# Minibinder changes at the surface of a PVC group acylphosphatase

A phenylalanine at the very end of the chain is the most distinctive residue of this site on an acylphosphatase from the PVC group of bacteria. Nearby, a helix presents an arginine, a tyrosine and a cysteine. A 63-residue helical minibinder was changed against this surface, and each round was compared with the best design so far, called the baseline. All structures were computer models, and their effects on binding were predicted, not measured.

Target sequence: MKSPGEQRREIFYSGHVQGVGFRYSVCHLAQRYEVSGFVRNLPDGRVHVVIEGPIKELRGLTTDIAQKMEHYIRSTKTSDLDASGEFEGFGIRF

Starting binder sequence: QSKESEYIEQIDEIEEQMNELNKKIREARERGDDGGAEELRKEYAELEAEAEEIWNALMELAQ

In silico complex, binder last:
């Protein structure tokens, strides 16, 4: 179920992002925000984050991830879409 | 080594095994071995459950 005005942000992180606790850090940071979705490792070595919620919350979380993981991230690809409403909470996906 | 890093390493190791299983599942499907693919999916589900347990323990440490 999606709420009006909620957005979806899909983020792909490239760099030394696997094997460094990246997903744990994302989940820990996400606890501070009103977001749902997931974080997962991709077979190509990237980390995939999907977050849904009010745009201010998505931007806040995205900024915190970038700051905390600055030394690991070499590039980021971001797409914004309408929220699907499909998630309950935020967590890891294997 | 901290408990957090131990859990993270354990999860990473389990995911490597899960990735290998996904390759085998894909190969079994390509050759039409539905029984083999189904057995591998059960192994995948068991590893996934183990990783979930370790992840939950890791998140409790963060509190």

In the starting model, the binder's first helix formed salt bridges from D12 and E15 to target R23. Its E4 hydrogen-bonded to target Y24, I8 lay against target G21 and Y24, and I11 and E15 touched the terminal phenylalanine, F94. On the binder's second helix, A51 and E52 also met target F94, while W55, L58, M59 and A62 gathered around target Y24.

## Round 1: D12->T + L58->N

D12->T + L58->N was predicted to be severely damaging. D12 had formed a salt bridge with target R23, and L58 had rested against target Y24, but the variant could not be placed reliably on the target. Threonine lacks the charge for that bridge, and asparagine is a polar substitute for a greasy side chain. Either loss could have been responsible.

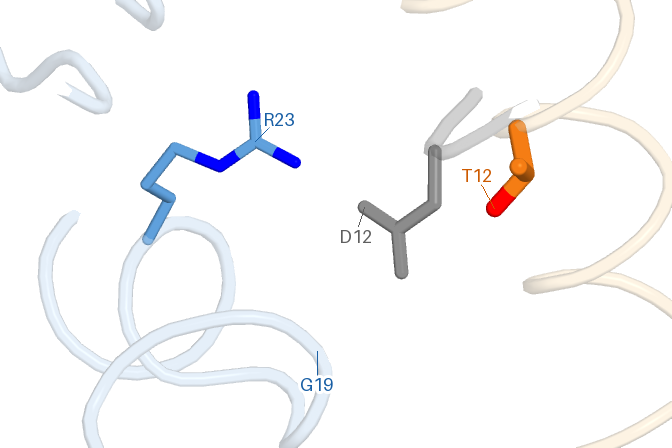
D12->T near target G19 and R23, with the old side chain in gray, the new one in orange and target residues in blue. Only one of the repeated predictions is pictured each time, with dashes for its possible hydrogen bonds; the description keeps to bonds found in a majority of the models.

## Round 2: E52->F

E52->F was expected to enhance affinity, and it became the baseline. Both the old glutamate and the new phenylalanine leaned on target F94, so the partner stayed the same while the chemistry changed. An aromatic ring probably made a better neighbour for another ring than a charged carboxylate had.

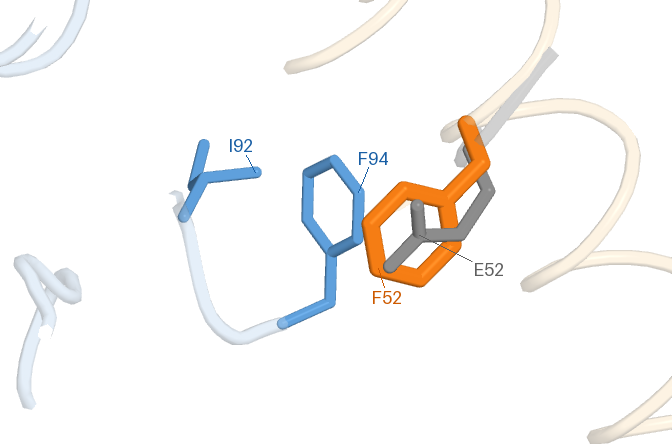
E52->F beside target I92 and F94.

## Round 3: F52->S

With F52->S, affinity was expected to fall, and phenylalanine was kept. Serine only grazed target F94, where the ring had made solid contact. This supported the idea that position 52 needed enough nonpolar surface to cover the target's terminal residue.

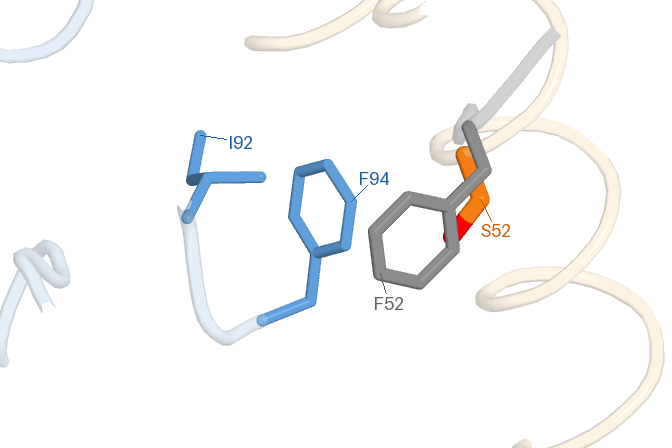
F52->S beside target I92 and F94.

## Round 4: W55->K

W55->K was expected to reduce affinity sharply. In the baseline, the tryptophan on the second helix had touched target R23, Y24, C27 and I92, linking the target's helix to its terminal stretch. With lysine, the modelling gave no dependable binding arrangement. A thin, flexible chain probably could not fill the space of the broad indole ring, and its positive charge would have sat close to target R23.

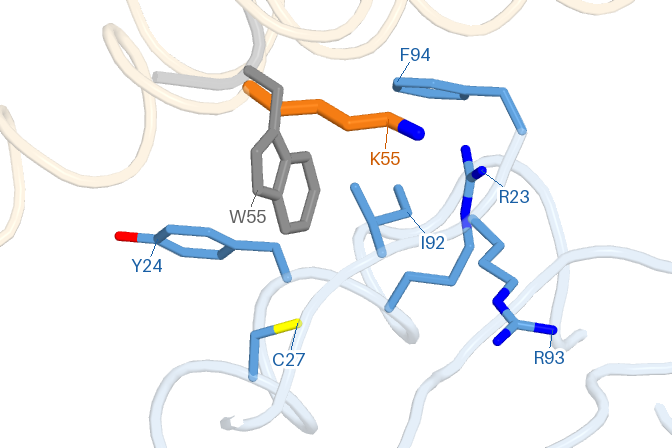
W55->K, with the variant laid onto the earlier pose, among target R23, Y24, C27, I92 and F94.

## Round 5: E15->N + A51->Q

The pair E15->N + A51->Q was predicted to do heavy damage. E15 had both paired with target R23 and lain against target F94, which A51 touched from the other helix. The variant's position on the target was uncertain. Asparagine removed charge and reach, while glutamine may have crowded a space suited to a methyl group, but the two effects could not be separated.

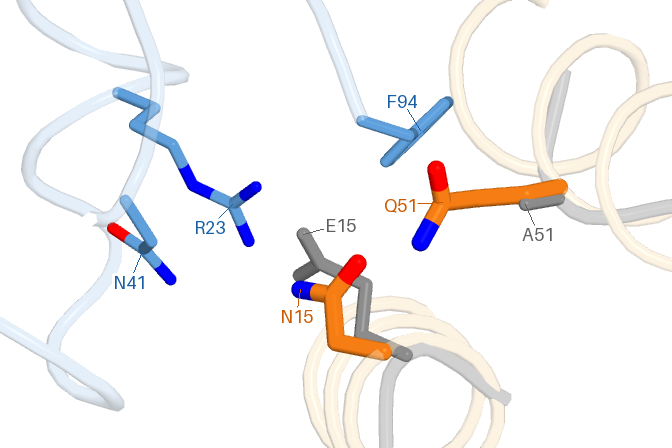
E15->N + A51->Q, superposed on the earlier pose, near target R23, N41 and F94.

## Round 6: A51->G + L58->V

A large drop in affinity was expected from A51->G + L58->V. Both changes shortened nonpolar residues on the second helix, one facing target F94 and the other target Y24, and no trustworthy complex emerged. Glycine and valine also favor helices less than alanine and leucine do, so the cost may have come from lost contact, a less stable helix or both.

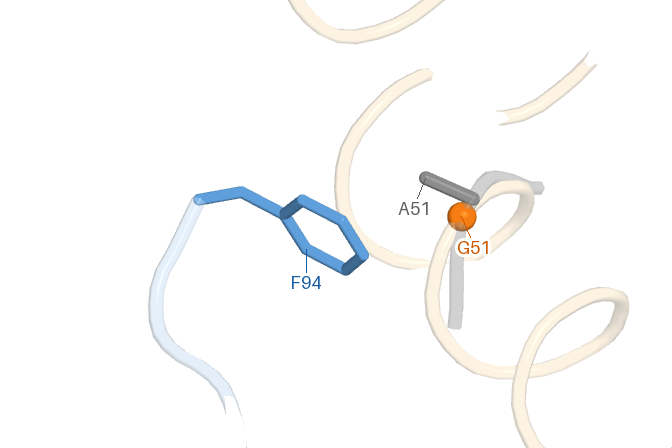
A51->G near target F94, with the variant laid onto the earlier pose.

## Round 7: D12->H + M59->E

D12->H + M59->E was predicted to be highly damaging. The baseline had a salt bridge from D12 to target R23 and a nonpolar contact from M59 to target Y24 and C27, whereas the variant had no well-defined placement. Histidine could not supply the negative charge, and glutamate brought one to a largely nonpolar patch. As in round 1, D12 was changed with a partner, so its own importance remained open.

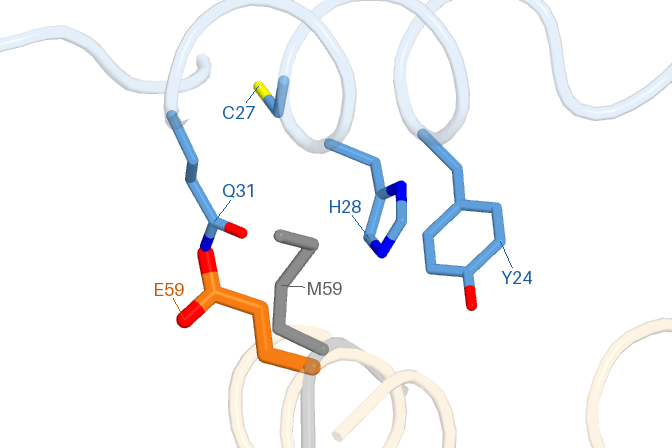
M59->E, overlaid on the earlier pose, near target Y24, C27, H28 and Q31.

## Round 8: E15->Y + E48->A

For E15->Y + E48->A, the expectation was a steep reduction in affinity. E48 had only brushed target F94, while E15 had lain against it and formed a salt bridge with target R23. The new complex was too uncertain to interpret. Putting a bulky, neutral ring at position 15 seemed the likelier cause, although a contribution from E48->A was not excluded.

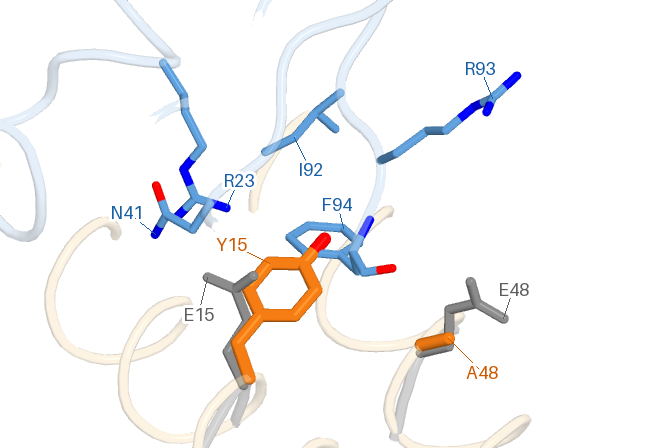
E15->Y + E48->A, laid onto the earlier pose, near target R23, N41, I92 and F94.

## Round 9: E15->A

On its own, E15->A was predicted to be severely damaging. Alanine could neither pair with target R23 nor offer much surface to target F94, and the binder no longer had a convincing place on the target. Since alanine suits helices and adds no bulk, the result pointed to the loss of the glutamate's interactions. That loss might also have been enough to explain rounds 5 and 8.

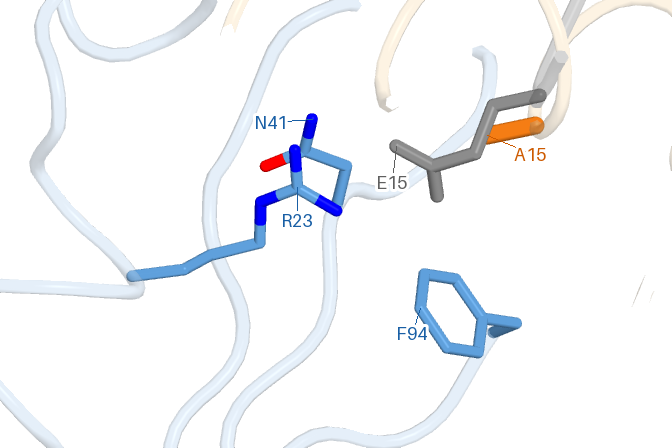
E15->A near target R23, N41 and F94.

## Round 10: E15->D + Y44->W

E15->D + Y44->W was expected to reduce affinity, and the baseline stood. Aspartate kept the salt bridge to target R23 and added a hydrogen bond to target N41, but lost the contact with target F94. Y44 had just reached that same ring, while tryptophan made no lasting contact with the target. Keeping the charge plausibly made this loss milder than that of E15->A, though the remaining cost could have come from either change.

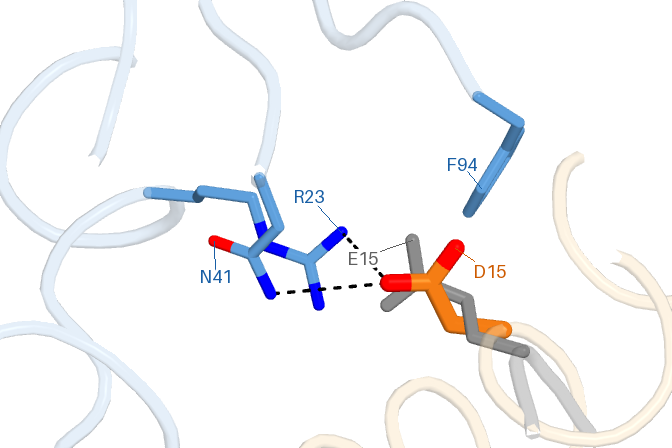
E15->D near target R23, N41 and F94.

## Round 11: N22->R + F52->Y

N22->R + F52->Y was predicted to be advantageous, and both changes were carried forward. N22 had made no consistent contact, whereas the longer arginine reached from the first helix to hydrogen-bond with the backbone of target F94. Tyrosine kept the ring contact with target F94 and extended it to target I92. Elsewhere, W55 traded its contact with target R23 for one with F94, and I8 settled against target Y24. Both new side chains engaged the end of the target chain, so neither could take sole credit.

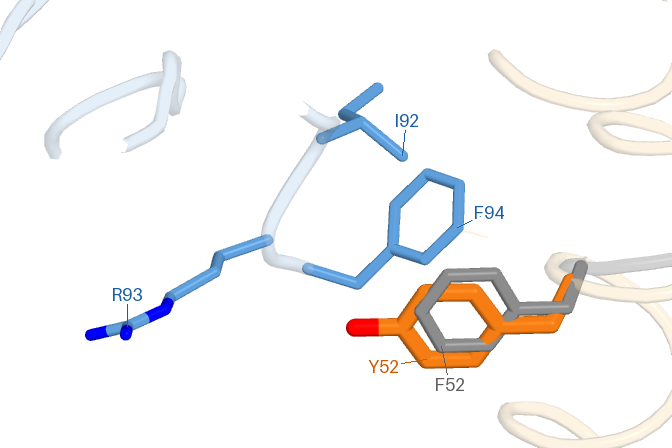
F52->Y beside target I92, R93 and F94.

## Round 12: I11->V + R41->Q

Enhanced affinity was expected from I11->V + R41->Q, which became the new baseline. Valine touched target F94 as isoleucine had, and neither residue at binder position 41 engaged the target consistently. W55 shifted back from target F94 to R23. The slightly smaller valine may have let the helices seat differently, but the contacts did not explain the gain or show which change produced it.

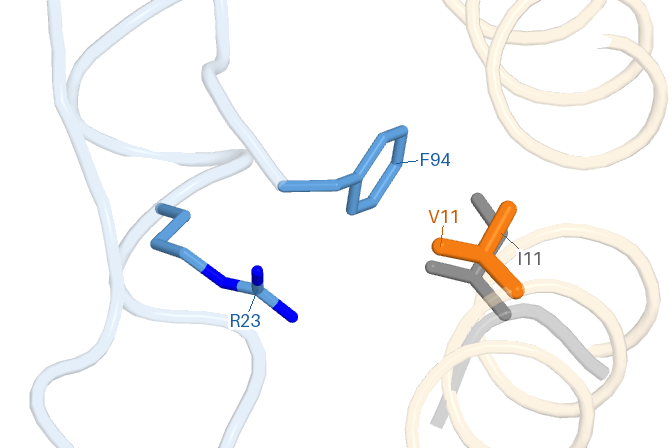
I11->V near target R23 and F94.

## Round 13: E15->Q + E48->K

E15->Q + E48->K was predicted to be strongly damaging. Glutamine made only a hydrogen bond to target R23 in place of the salt bridge, and it lost the contact with target F94. Lysine lay against that ring more fully than E48 had, which evidently did not compensate. Together the changes removed two negative charges and added a positive one, probably a poor match for a surface bearing target R23 and R93.

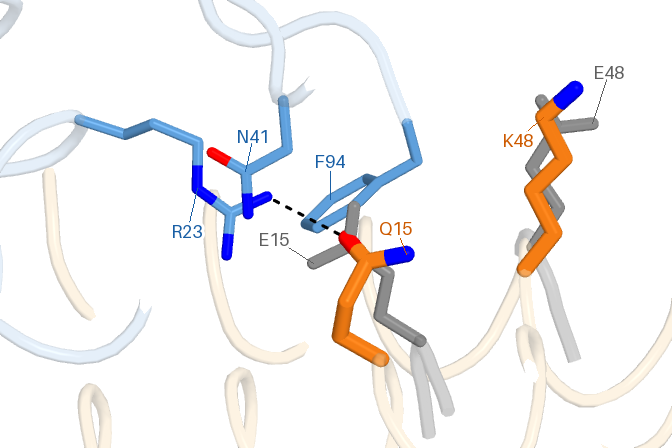
E15->Q + E48->K near target R23, N41 and F94.

## Round 14: E15->Q + Y52->E

Combining E15->Q + Y52->E was expected to reduce affinity greatly. Glutamine again hydrogen-bonded to target R23, this time while still touching target F94. In the current baseline, Y52 had lain against target I92 and F94 and hydrogen-bonded to the backbone of both. Glutamate retained only the side-on contact with F94, which W55 now also touched. The variant thus gave up a salt bridge along with much of its hold on the target's terminal stretch.

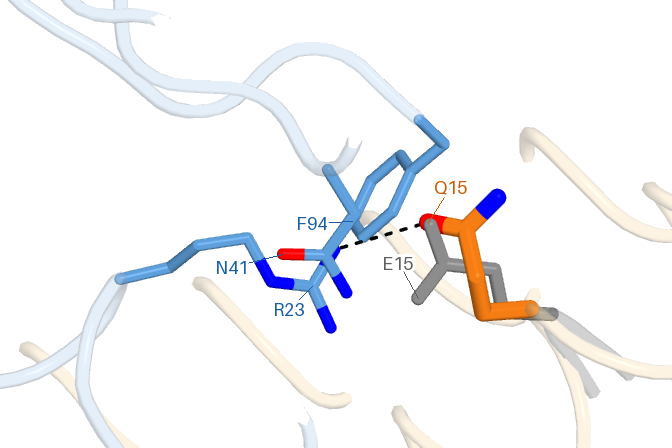
E15->Q, one of this round's changes, near target R23, N41 and F94.

## Round 15: I8->Q

I8->Q was predicted to be damaging and was not kept. Isoleucine had sat against the ring of target Y24, while glutamine made only glancing contact with it and with target G21. A branched hydrocarbon probably fitted this surface better than a flexible chain ending in a polar amide.

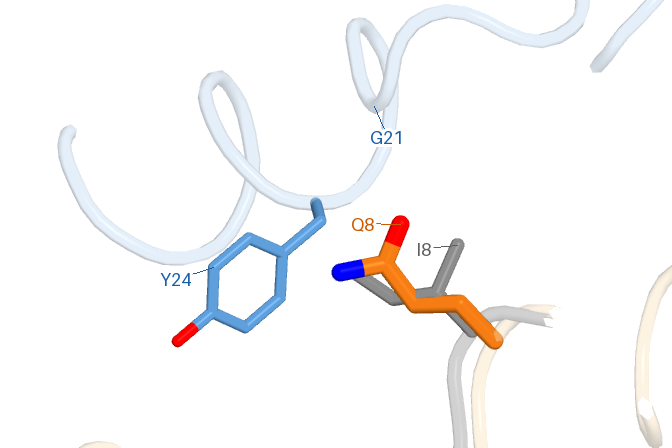
I8->Q near target G21 and Y24.

## Round 16: I8->V + L58->K

Affinity was expected to drop steeply with I8->V + L58->K. Valine lost the isoleucine's contact with target Y24 and merely skimmed target G21, suggesting that position 8 needed reach as well as nonpolar character. Lysine still lay against target Y24, as leucine had, but brought a charge to the nonpolar cluster around that ring. How the cost divided between them was unknown.

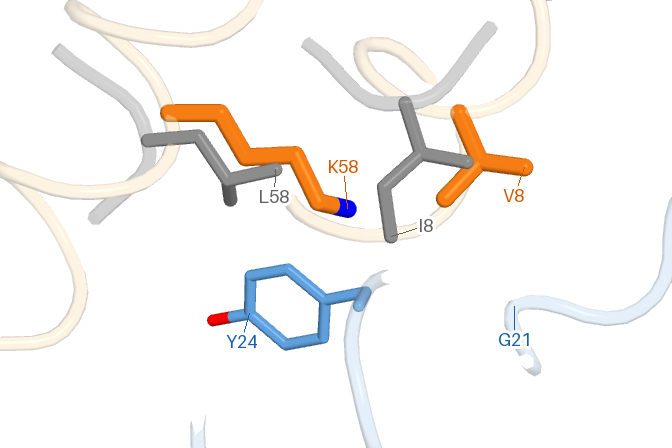
I8->V + L58->K near target G21 and Y24.

## Round 17: E15->Q

E15->Q alone was expected to reduce affinity, so glutamate stayed. Glutamine preserved the contact with target F94 but exchanged the salt bridge to target R23 for a hydrogen bond. Because the two side chains are nearly the same shape, this was the cleanest evidence that the charge mattered. The loss was smaller than in rounds 13 and 14, implying that E48->K and Y52->E had each added a cost alongside glutamine.

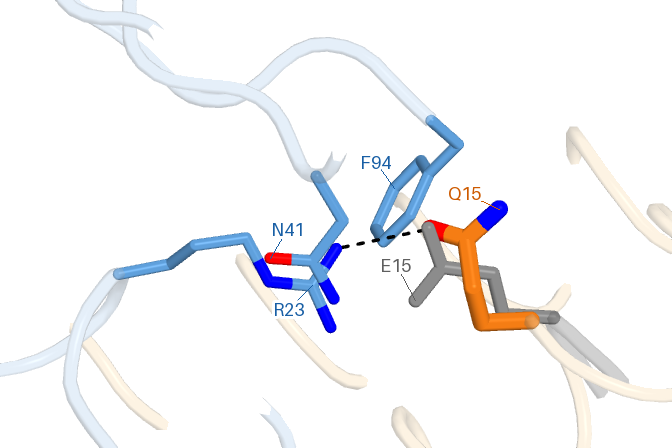
E15->Q alone near target R23, N41 and F94.

## Round 18: E15->R + Y52->W

E15->R + Y52->W was predicted to be very damaging, and the binder was modelled in a different orientation. Arginine had left target R23 and F94 and only grazed target F90 and G91. Tryptophan had left target I92 and F94 for H28, Q31 and R32, with a backbone hydrogen bond to target Q31. Repulsion between the new arginine and target R23 could have driven the move, so the round did not show whether tryptophan alone would fit at position 52.

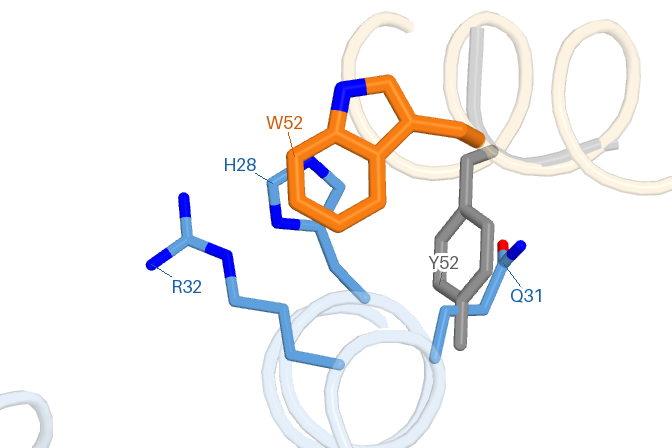
Y52->W near target H28, Q31 and R32, with the old binder laid onto the new pose.

## Round 19: E43->R

E43->R was predicted to be tolerated, with about the same affinity, and it was not adopted. Neither side chain made sustained contact with the target, which probably explained why reversing the charge mattered so little. Binder M18 lost its contact with target F94 without an evident cost.

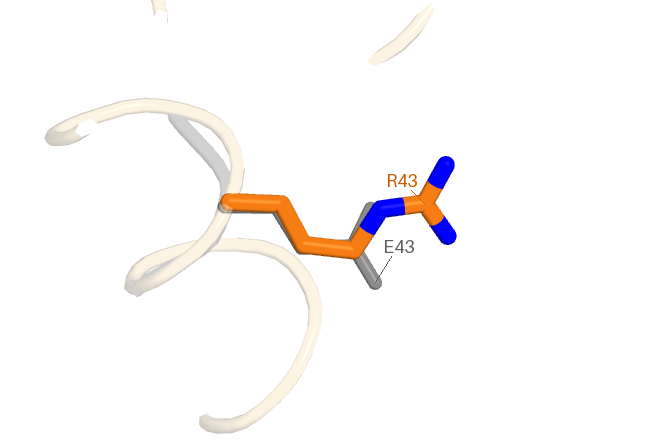
E43->R, with no target residue close enough to be drawn.

## The best design and what the target favors

The best design was the baseline set in round 12. It differed from the start by I11->V + N22->R + R41->Q + E52->Y, the tyrosine having arrived by way of phenylalanine. Its interface was modelled with confidence, and its predicted affinity was far better than that of the starting binder.

Final binder sequence: QSKESEYIEQVDEIEEQMNELRKKIREARERGDDGGAEELQKEYAELEAEAYEIWNALMELAQ

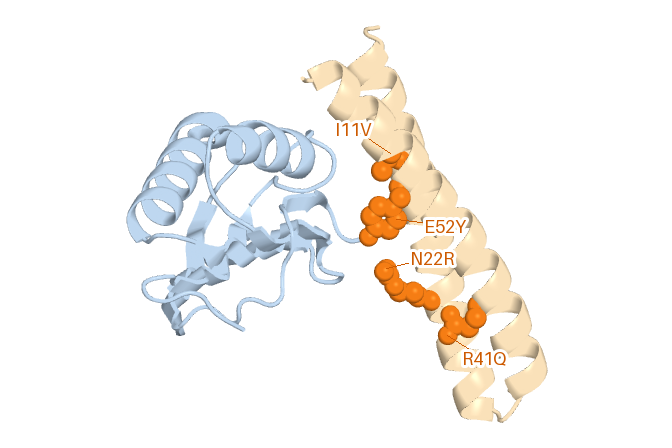
The whole final complex, with the target in pale blue, the binder in pale orange and the side chains that differ from the start as orange spheres.

The predictions favored a binder that surrounded target F94 while pairing acidic side chains with target R23. Glutamate at binder position 15 did both, and no variant that replaced it did as well. D12 supplied another salt bridge to the arginine, though it was never tested alone. Position 52 favored an aromatic ring, and the best design used a tyrosine that also bonded to the backbone of target I92 and F94. Binder V11, M18 and A51 completed the nonpolar surround, and R22 reached the target's terminal backbone.

Around target Y24, the models favored sizeable nonpolar side chains. The clearest cases were W55, which also reached target R23, C27 and I92, and I8, while the support for L58 and M59 came only from paired changes. The changes to avoid, by these predictions, were removing the negative charge facing target R23, putting a small or acidic residue at position 52, and making the side chains around target Y24 shorter, polar or charged.